Side-chain swaps in a nanobody against a CYTH domain-containing protein

A loop phenylalanine offers a greasy aromatic face on the target, a CYTH domain-containing protein from Tissierellia, amid neighboring loops and short helical stretches rich in charged residues. The binder is a 116-residue nanobody. All structures and outcomes here are computed, so every binding effect is a prediction rather than a measurement.

Target sequence: MLEKEIEVKVLGFEIQDYINMVEKIGAKKISTEEQVNHRFVDAKTEGESYLRLREVDGKGYFTLKERSSSQNARVNSELTTEISEPKTFLEIADKLGIIYTSESKKRIKYVLEDFVFDIDKWSDGVYPFPYMEIEAKSTEALQSIIARLGISEEHISTKSIKELKDSLKSL

Starting nanobody: QVQLQESGGGLVQAGGSLRLSCVASGRTVRLRLSVWFRQAPGKERKFVAAIEFGLTYYAESVKGRFTISRDNAKNTVHLQMNSLKPEDTAVYYCHSTTYRGDAGYWGKGTQVTVSS

In silico complex, binder last:
Amino acid sequence: MLEKEIEVKVLGFEIQDYINMVEKIGAKKISTEEQVNHRFVDAKTEGESYLRLREVDGKGYFTLKERSSSQNARVNSELTTEISEPKTFLEIADKLGIIYTSESKKRIKYVLEDFVFDIDKWSDGVYPFPYMEIEAKSTEALQSIIARLGISEEHISTKSIKELKDSLKSL
Amino acid sequence: QVQLQESGGGLVQAGGSLRLSCVASGRTVRLRLSVWFRQAPGKERKFVAAIEFGLTYYAESVKGRFTISRDNAKNTVHLQMNSLKPEDTAVYYCHSTTYRGDAGYWGKGTQVTVSS
Repeated sequence: MLEKEIEVKVLGFEIQDYINMVEKIGAKKISTEEQVNHRFVDAKTEGESYLRLREVDGKGYFTLKERSSSQNARVNSELTTEISEPKTFLEIADKLGIIYTSESKKRIKYVLEDFVFDIDKWSDGVYPFPYMEIEAKSTEALQSIIARLGISEEHISTKSIKELKDSLKSL
Repeated sequence: QVQLQESGGGLVQAGGSLRLSCVASGRTVRLRLSVWFRQAPGKERKFVAAIEFGLTYYAESVKGRFTISRDNAKNTVHLQMNSLKPEDTAVYYCHSTTYRGDAGYWGKGTQVTVSS
């Protein structure tokens, strides 16, 4: 199923600050997830798209993520299918010599109206700071919710987590 | 454009302290992420410490000894280096990205030499 994400990242606060912000405007907590994300490294997926197997609660979600940009927001197209046995999937990849990296992430999900707020923290060796993603139905809605949260523009980013991580490596 | 200038390097005995500064000048853009790197002779440039807004992160080798901070009013990033060891000898570079910039800006580096 092809899905579009229209989102921004909020940077520069602690996890509890993000929780307080969204709860103050009435968002409801939906879940806390411990994810293992496997990103498949292939020359053809560099740059604008990539393949990911996400493990959560014993299930796998295999996604082709294709990036496109718009003014003031990050727009992604996602095509996802469930993998019933993600460990077997990875074993097949290993036997074929397919290269992937694996990283853990904790996600706290909140919802308000048509907005999704994902408060993320990666494990060591990835981007070290917590951040919040805000997903909306349109860029106009996204700007509206940012204003409701009282978040100044300097805390808003349209960079992917890979781009943020790469800023720390710089070499 | 934005220009970064490091200062505060020099020669110091092991166990001593130095305070590096990195001053941003030029256009009035807000810096978001600032990072200190260091490069020892013949080695790759290595991450030391980062600050994004008020959040900090350190390489394990310097945690507890170094402190990164930022003075937003002066567009200056500092690295306070305490309990210096000879292995801290390197050229130290600051690197900063702007709120909307895709590319960052590098300073020219400042030499730190720790004698035993």

Numbering is sequential along each chain, not by an antibody scheme. Each candidate is made from, and compared with, the best design so far.

The first candidate has glutamine in place of Phe53, a binder CDR2 residue that rests against the target's Leu11, Gly12, Glu154 and His155. With this swap, predicted affinity falls sharply. No reliable pose emerges, and a flexible amide is probably a poor substitute for a flat ring bridging two target segments.

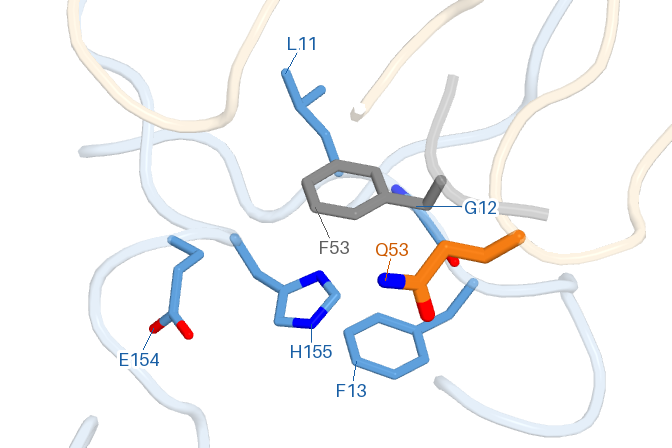
Glutamine in place of Phe53 near target Leu11, Gly12, Glu154 and His155, with the old side chain gray, the new one orange and target residues blue. Throughout, dashed lines are the polar contacts of just the one model drawn; the text counts only contacts that most of the models share.

Aspartate in place of Phe53 alters the same contact and is expected to lower affinity greatly. The binder cannot be placed with confidence. Aspartate offers little nonpolar surface and may be repelled by the target's Glu154.

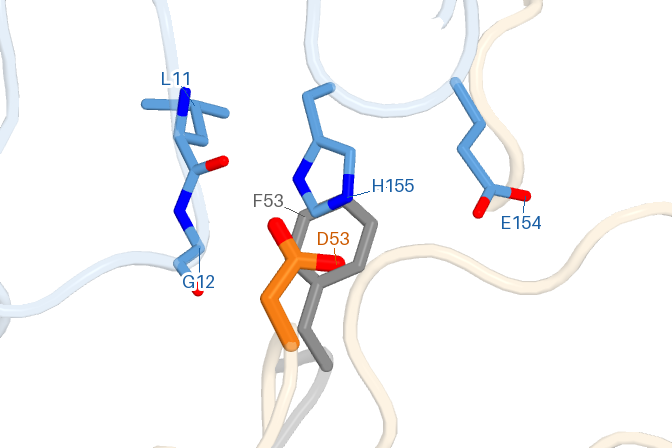
Aspartate in place of Phe53, laid onto the earlier pose, with target Leu11, Gly12, Glu154 and His155.

In CDR3, the binder's Tyr99 leans on the target's Glu154. With lysine in place of Tyr99, modeled binding goes down. The pose is uncertain, so the cause is unclear, but an opposite charge near the glutamate is evidently not enough.

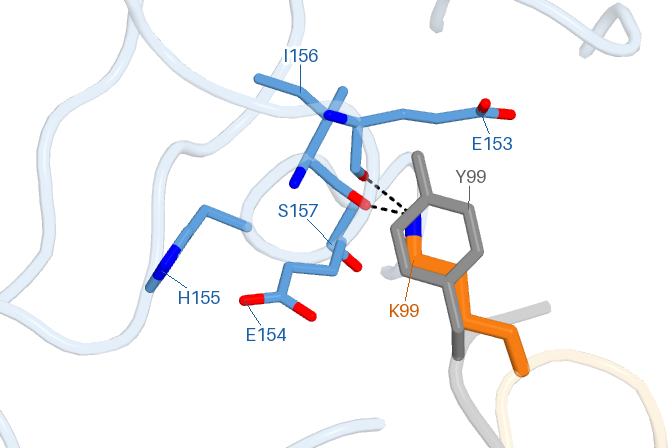
Lysine in place of Tyr99, with target Glu153 through Ser157.

The next candidate pairs histidine in place of Tyr99 with proline in place of Ala50, a CDR2 residue that only grazes the target's Phe129 and Leu168. The predicted effect on binding is roughly neutral. His99 still meets Glu154 and Pro50 settles against Phe129 and Leu168, while the binder's Glu52 loses its packing on Phe129 and its Trp106 leaves the target's Ser170. Gains and losses may cancel, and neither swap is kept.

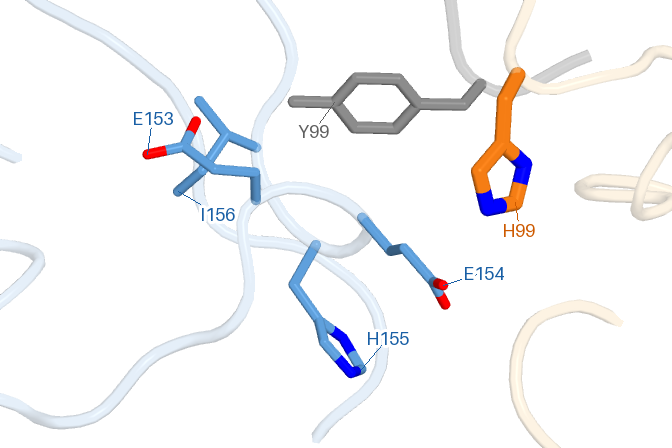
Histidine in place of Tyr99, with target Glu153 through Ile156.

Histidine in place of Phe53 puts a different ring at the position facing the target's Leu11 and His155. It severely impairs predicted binding, leaving no dependable pose. Aromatic character alone seems insufficient when the ring is smaller and more polar.

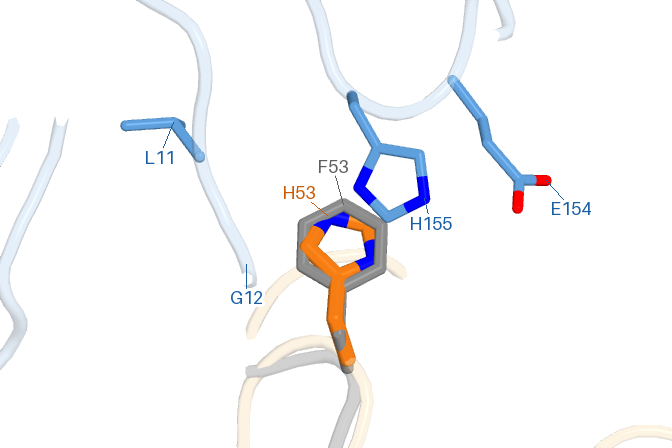
Histidine in place of Phe53, with target Leu11, Gly12, Glu154 and His155.

Another candidate combines asparagine in place of Phe53 with isoleucine in place of Leu55, a CDR2 residue lying across the target's Gly12, Phe13, Glu14 and Phe129. Computed affinity drops steeply, and the pose is again unresolved. This fits the other polar replacements at position 53, though the two swaps cannot be separated here.

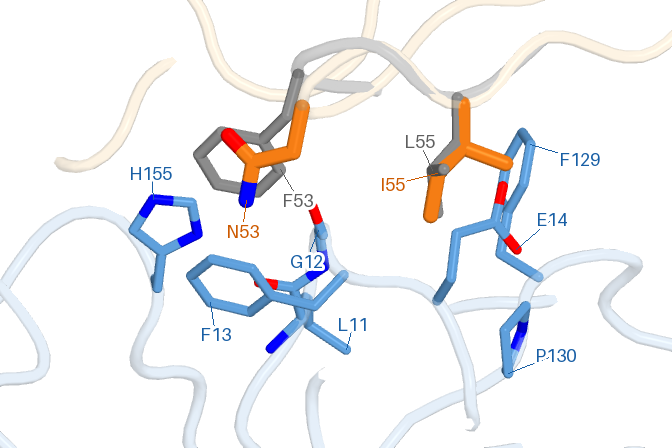
Asparagine in place of Phe53 and isoleucine in place of Leu55, laid onto the earlier pose, with target Leu11 through Glu14, Phe129, Pro130 and His155.

Alanine in place of Tyr99 removes the ring that leans on the target's Glu154, and is expected to raise affinity. Ala99 still reaches Glu154. Since histidine was tolerated in a paired swap and lysine was not, a compact side chain may simply fit most easily. This becomes the best design so far.

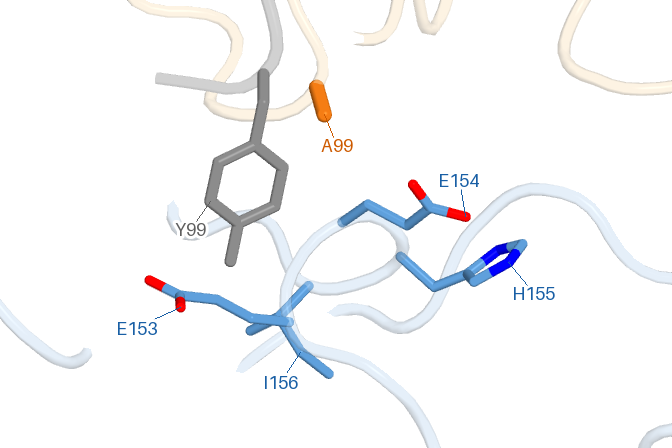
Alanine in place of Tyr99, with target Glu153 through Ile156.

The neighboring binder residue, Thr98, has no consistent contact with the target. With leucine in place of Thr98, modeled binding goes up, and the swap is carried forward. Leu98 makes no lasting contact either, so the interface does not explain the gain; an effect on CDR3 shape is possible.

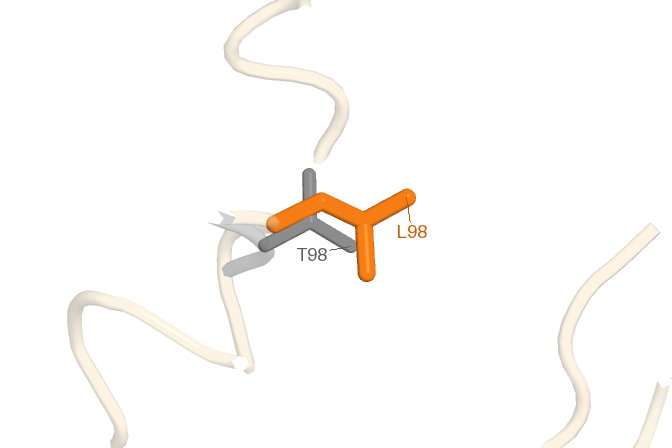
Leucine in place of Thr98, with no target residue close enough to draw.

The following candidate has methionine in place of Glu52 and aspartate in place of Tyr57. Both original CDR2 residues touch the target's Phe129, and Tyr57 also touches Pro128. The predicted effect is an improvement, and both swaps are kept. Met52 reaches the target's Leu11 and Gly12 as well as Phe129, Asp57 retains the tyrosine's partners, and the binder's Arg32 gains a hydrogen bond to the backbone of target Ile156. A nonpolar chain plausibly suits this patch better than a carboxylate, but neither swap can be credited alone.

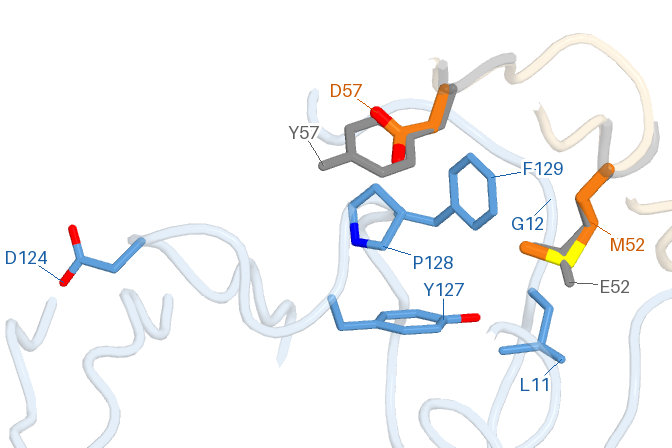
Methionine in place of Glu52 and aspartate in place of Tyr57, with target Leu11, Gly12, Asp124 and Tyr127 through Phe129.

Valine in place of Met52 changes the side chain that now spans the target's Leu11, Gly12 and Phe129. It strongly impairs predicted binding. Val52 touches only Phe129, and new contacts from binder Ala50 to Phe129 and binder Leu55 to target Pro130 do not compensate. The position appears to need reach as well as hydrophobicity.

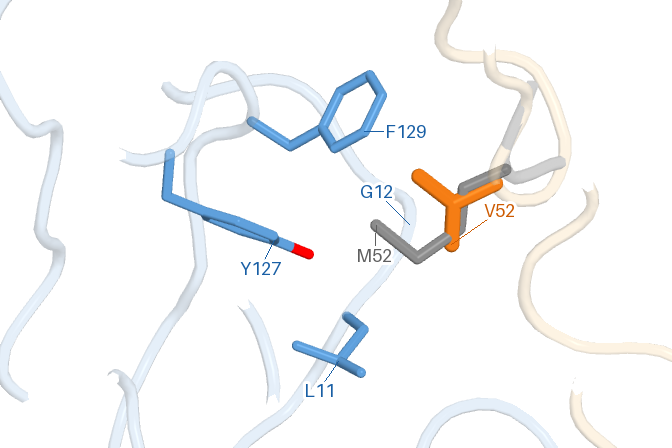
Valine in place of Met52, with target Leu11, Gly12, Tyr127 and Phe129.

The binder's Arg32, in CDR1, lies against the target's Leu11 and Ser157, and hydrogen-bonds to Ser157 and the backbone of Glu154 and Ile156. With serine in place of Arg32, predicted affinity holds about level. Ser32 has no stable contact, so the contacts do not account for the result; perhaps those bonds only repay the cost of ordering and desolvating arginine. Arg32 stays.

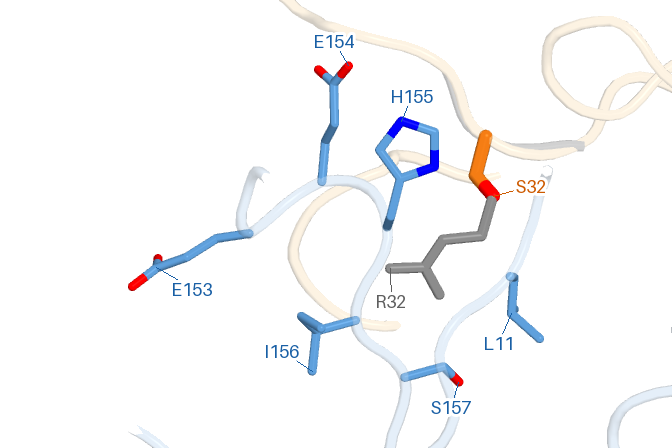
Serine in place of Arg32, with target Leu11 and Glu153 through Ser157.

Leucine in place of Arg32 comes next, together with proline in place of Leu33, which sits against the target's Ser167 and Leu168. The pair is expected to lower affinity markedly. Leu32 is out of steady contact, Pro33 merely brushes Ser167, and binder Ala99 loses target Glu154. Because serine was tolerated at 32, suspicion falls on the proline, which gives up packing and constrains the backbone, although it is not tested alone.

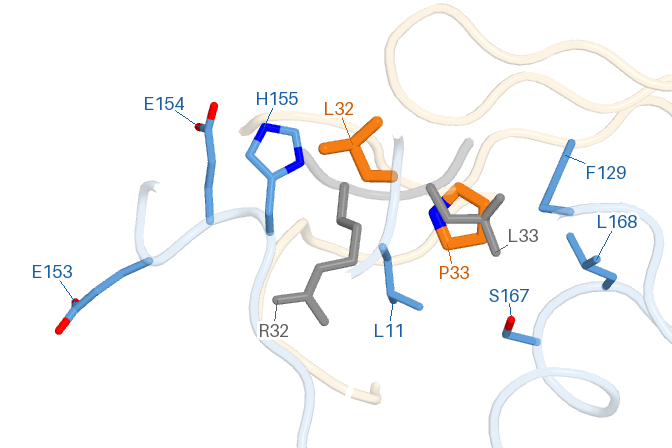
Leucine in place of Arg32 and proline in place of Leu33, with target Leu11, Phe129, Glu153 through His155, Ser167 and Leu168.

With methionine in place of Leu33, at that same contact with the target's Ser167 and Leu168, modeled binding goes down. Met33 keeps both partners, so any explanation is tentative: branched leucine may fit this helical surface more snugly.

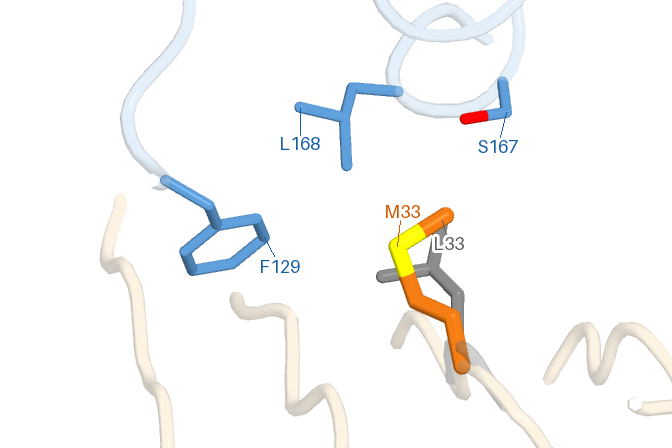
Methionine in place of Leu33, with target Phe129, Ser167 and Leu168.

Alanine in place of Val35 shortens a binder CDR1 residue that only just reaches the target's Ser167 and Leu168. The computed effect on binding is a reduction. Ala35 loses that touch, suggesting that valine usefully fills the edge of the patch or supports its neighbors.

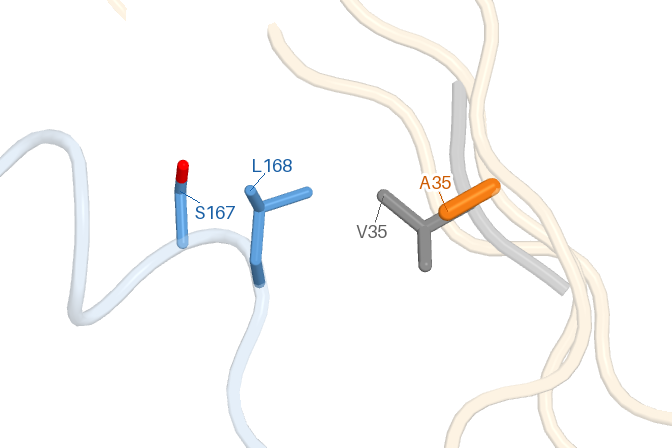
Alanine in place of Val35, with target Ser167 and Leu168.

Isoleucine in place of Leu55, now on its own, reshapes the side chain covering the target's Gly12, Phe13, Glu14 and Phe129. It impairs predicted binding. Ile55 keeps these partners, while the binder's Leu33 gains contact with Phe129 and its Asp57 loses it. Branching nearer the backbone may disturb the local fit.

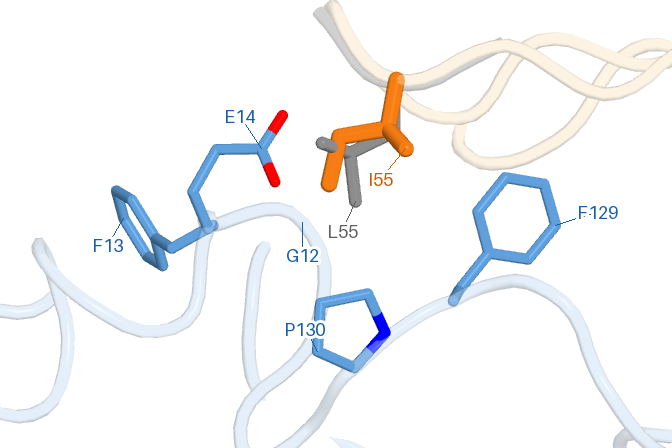
Isoleucine in place of Leu55, with target Gly12 through Glu14, Phe129 and Pro130.

When tyrosine in place of Leu55 brings a ring to the same position, predicted affinity falls sharply. The pose shifts, and Tyr55 leaves the target's Gly12 through Glu14 to lie against Lys121, Phe129 and Pro130. The binder's Arg32 loses its bond to target Ile156, and its Phe37 slides from target Leu168 and Lys169 to Leu171. The ring is probably too bulky for leucine's niche.

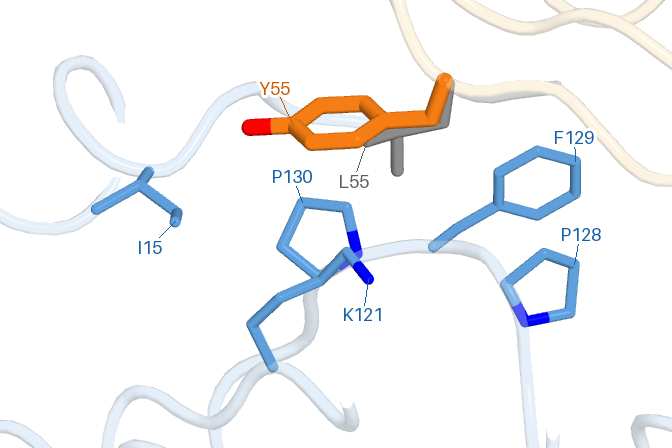
Tyrosine in place of Leu55, with the old binder laid onto the new pose, and target Ile15, Lys121 and Pro128 through Pro130.

The best design overall carries Met52, Asp57, Leu98 and Ala99. It is predicted to bind far better than the start, with a confidently modeled interface.

Final nanobody: QVQLQESGGGLVQAGGSLRLSCVASGRTVRLRLSVWFRQAPGKERKFVAAIMFGLTDYAESVKGRFTISRDNAKNTVHLQMNSLKPEDTAVYYCHSTLARGDAGYWGKGTQVTVSS

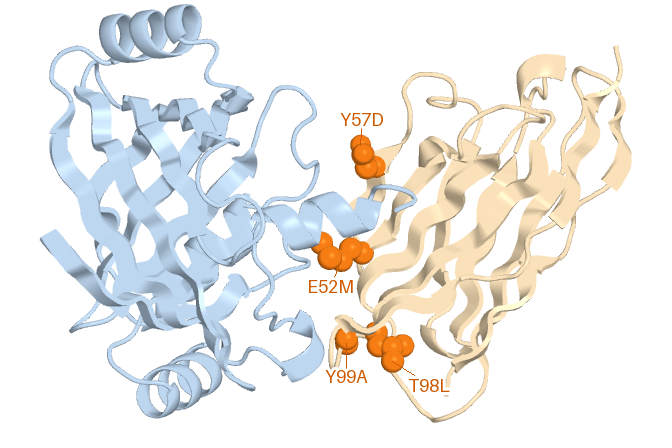
The final complex, with the target pale blue, the binder pale orange and side chains that differ from the start as orange spheres.

Against this target, the predictions favor a nonpolar CDR2 core fitted to the target's Leu11 through Glu14, Phe129 and His155: long, flexible methionine at binder position 52, phenylalanine at 53 and leucine at 55. Asp57 is acceptable alongside Met52. At the target's Ser167 through Ser170, they favor the binder's Leu33 and Val35, with framework Phe37, Arg45 and Trp106 adding contacts never tested by a swap. CDR3 does best with a small residue at 99 and, for unclear reasons, leucine at 98. The binder's Arg30 forms a salt bridge with target Glu154 and its Asp102 hydrogen-bonds to target Ser157, both also untested, while Arg32 appears replaceable despite its hydrogen bonds. The predictions argue against polar residues at 53, a short branched chain at 52, isoleucine or tyrosine at 55, lysine at 99, alanine at 35, and methionine or probably proline at 33.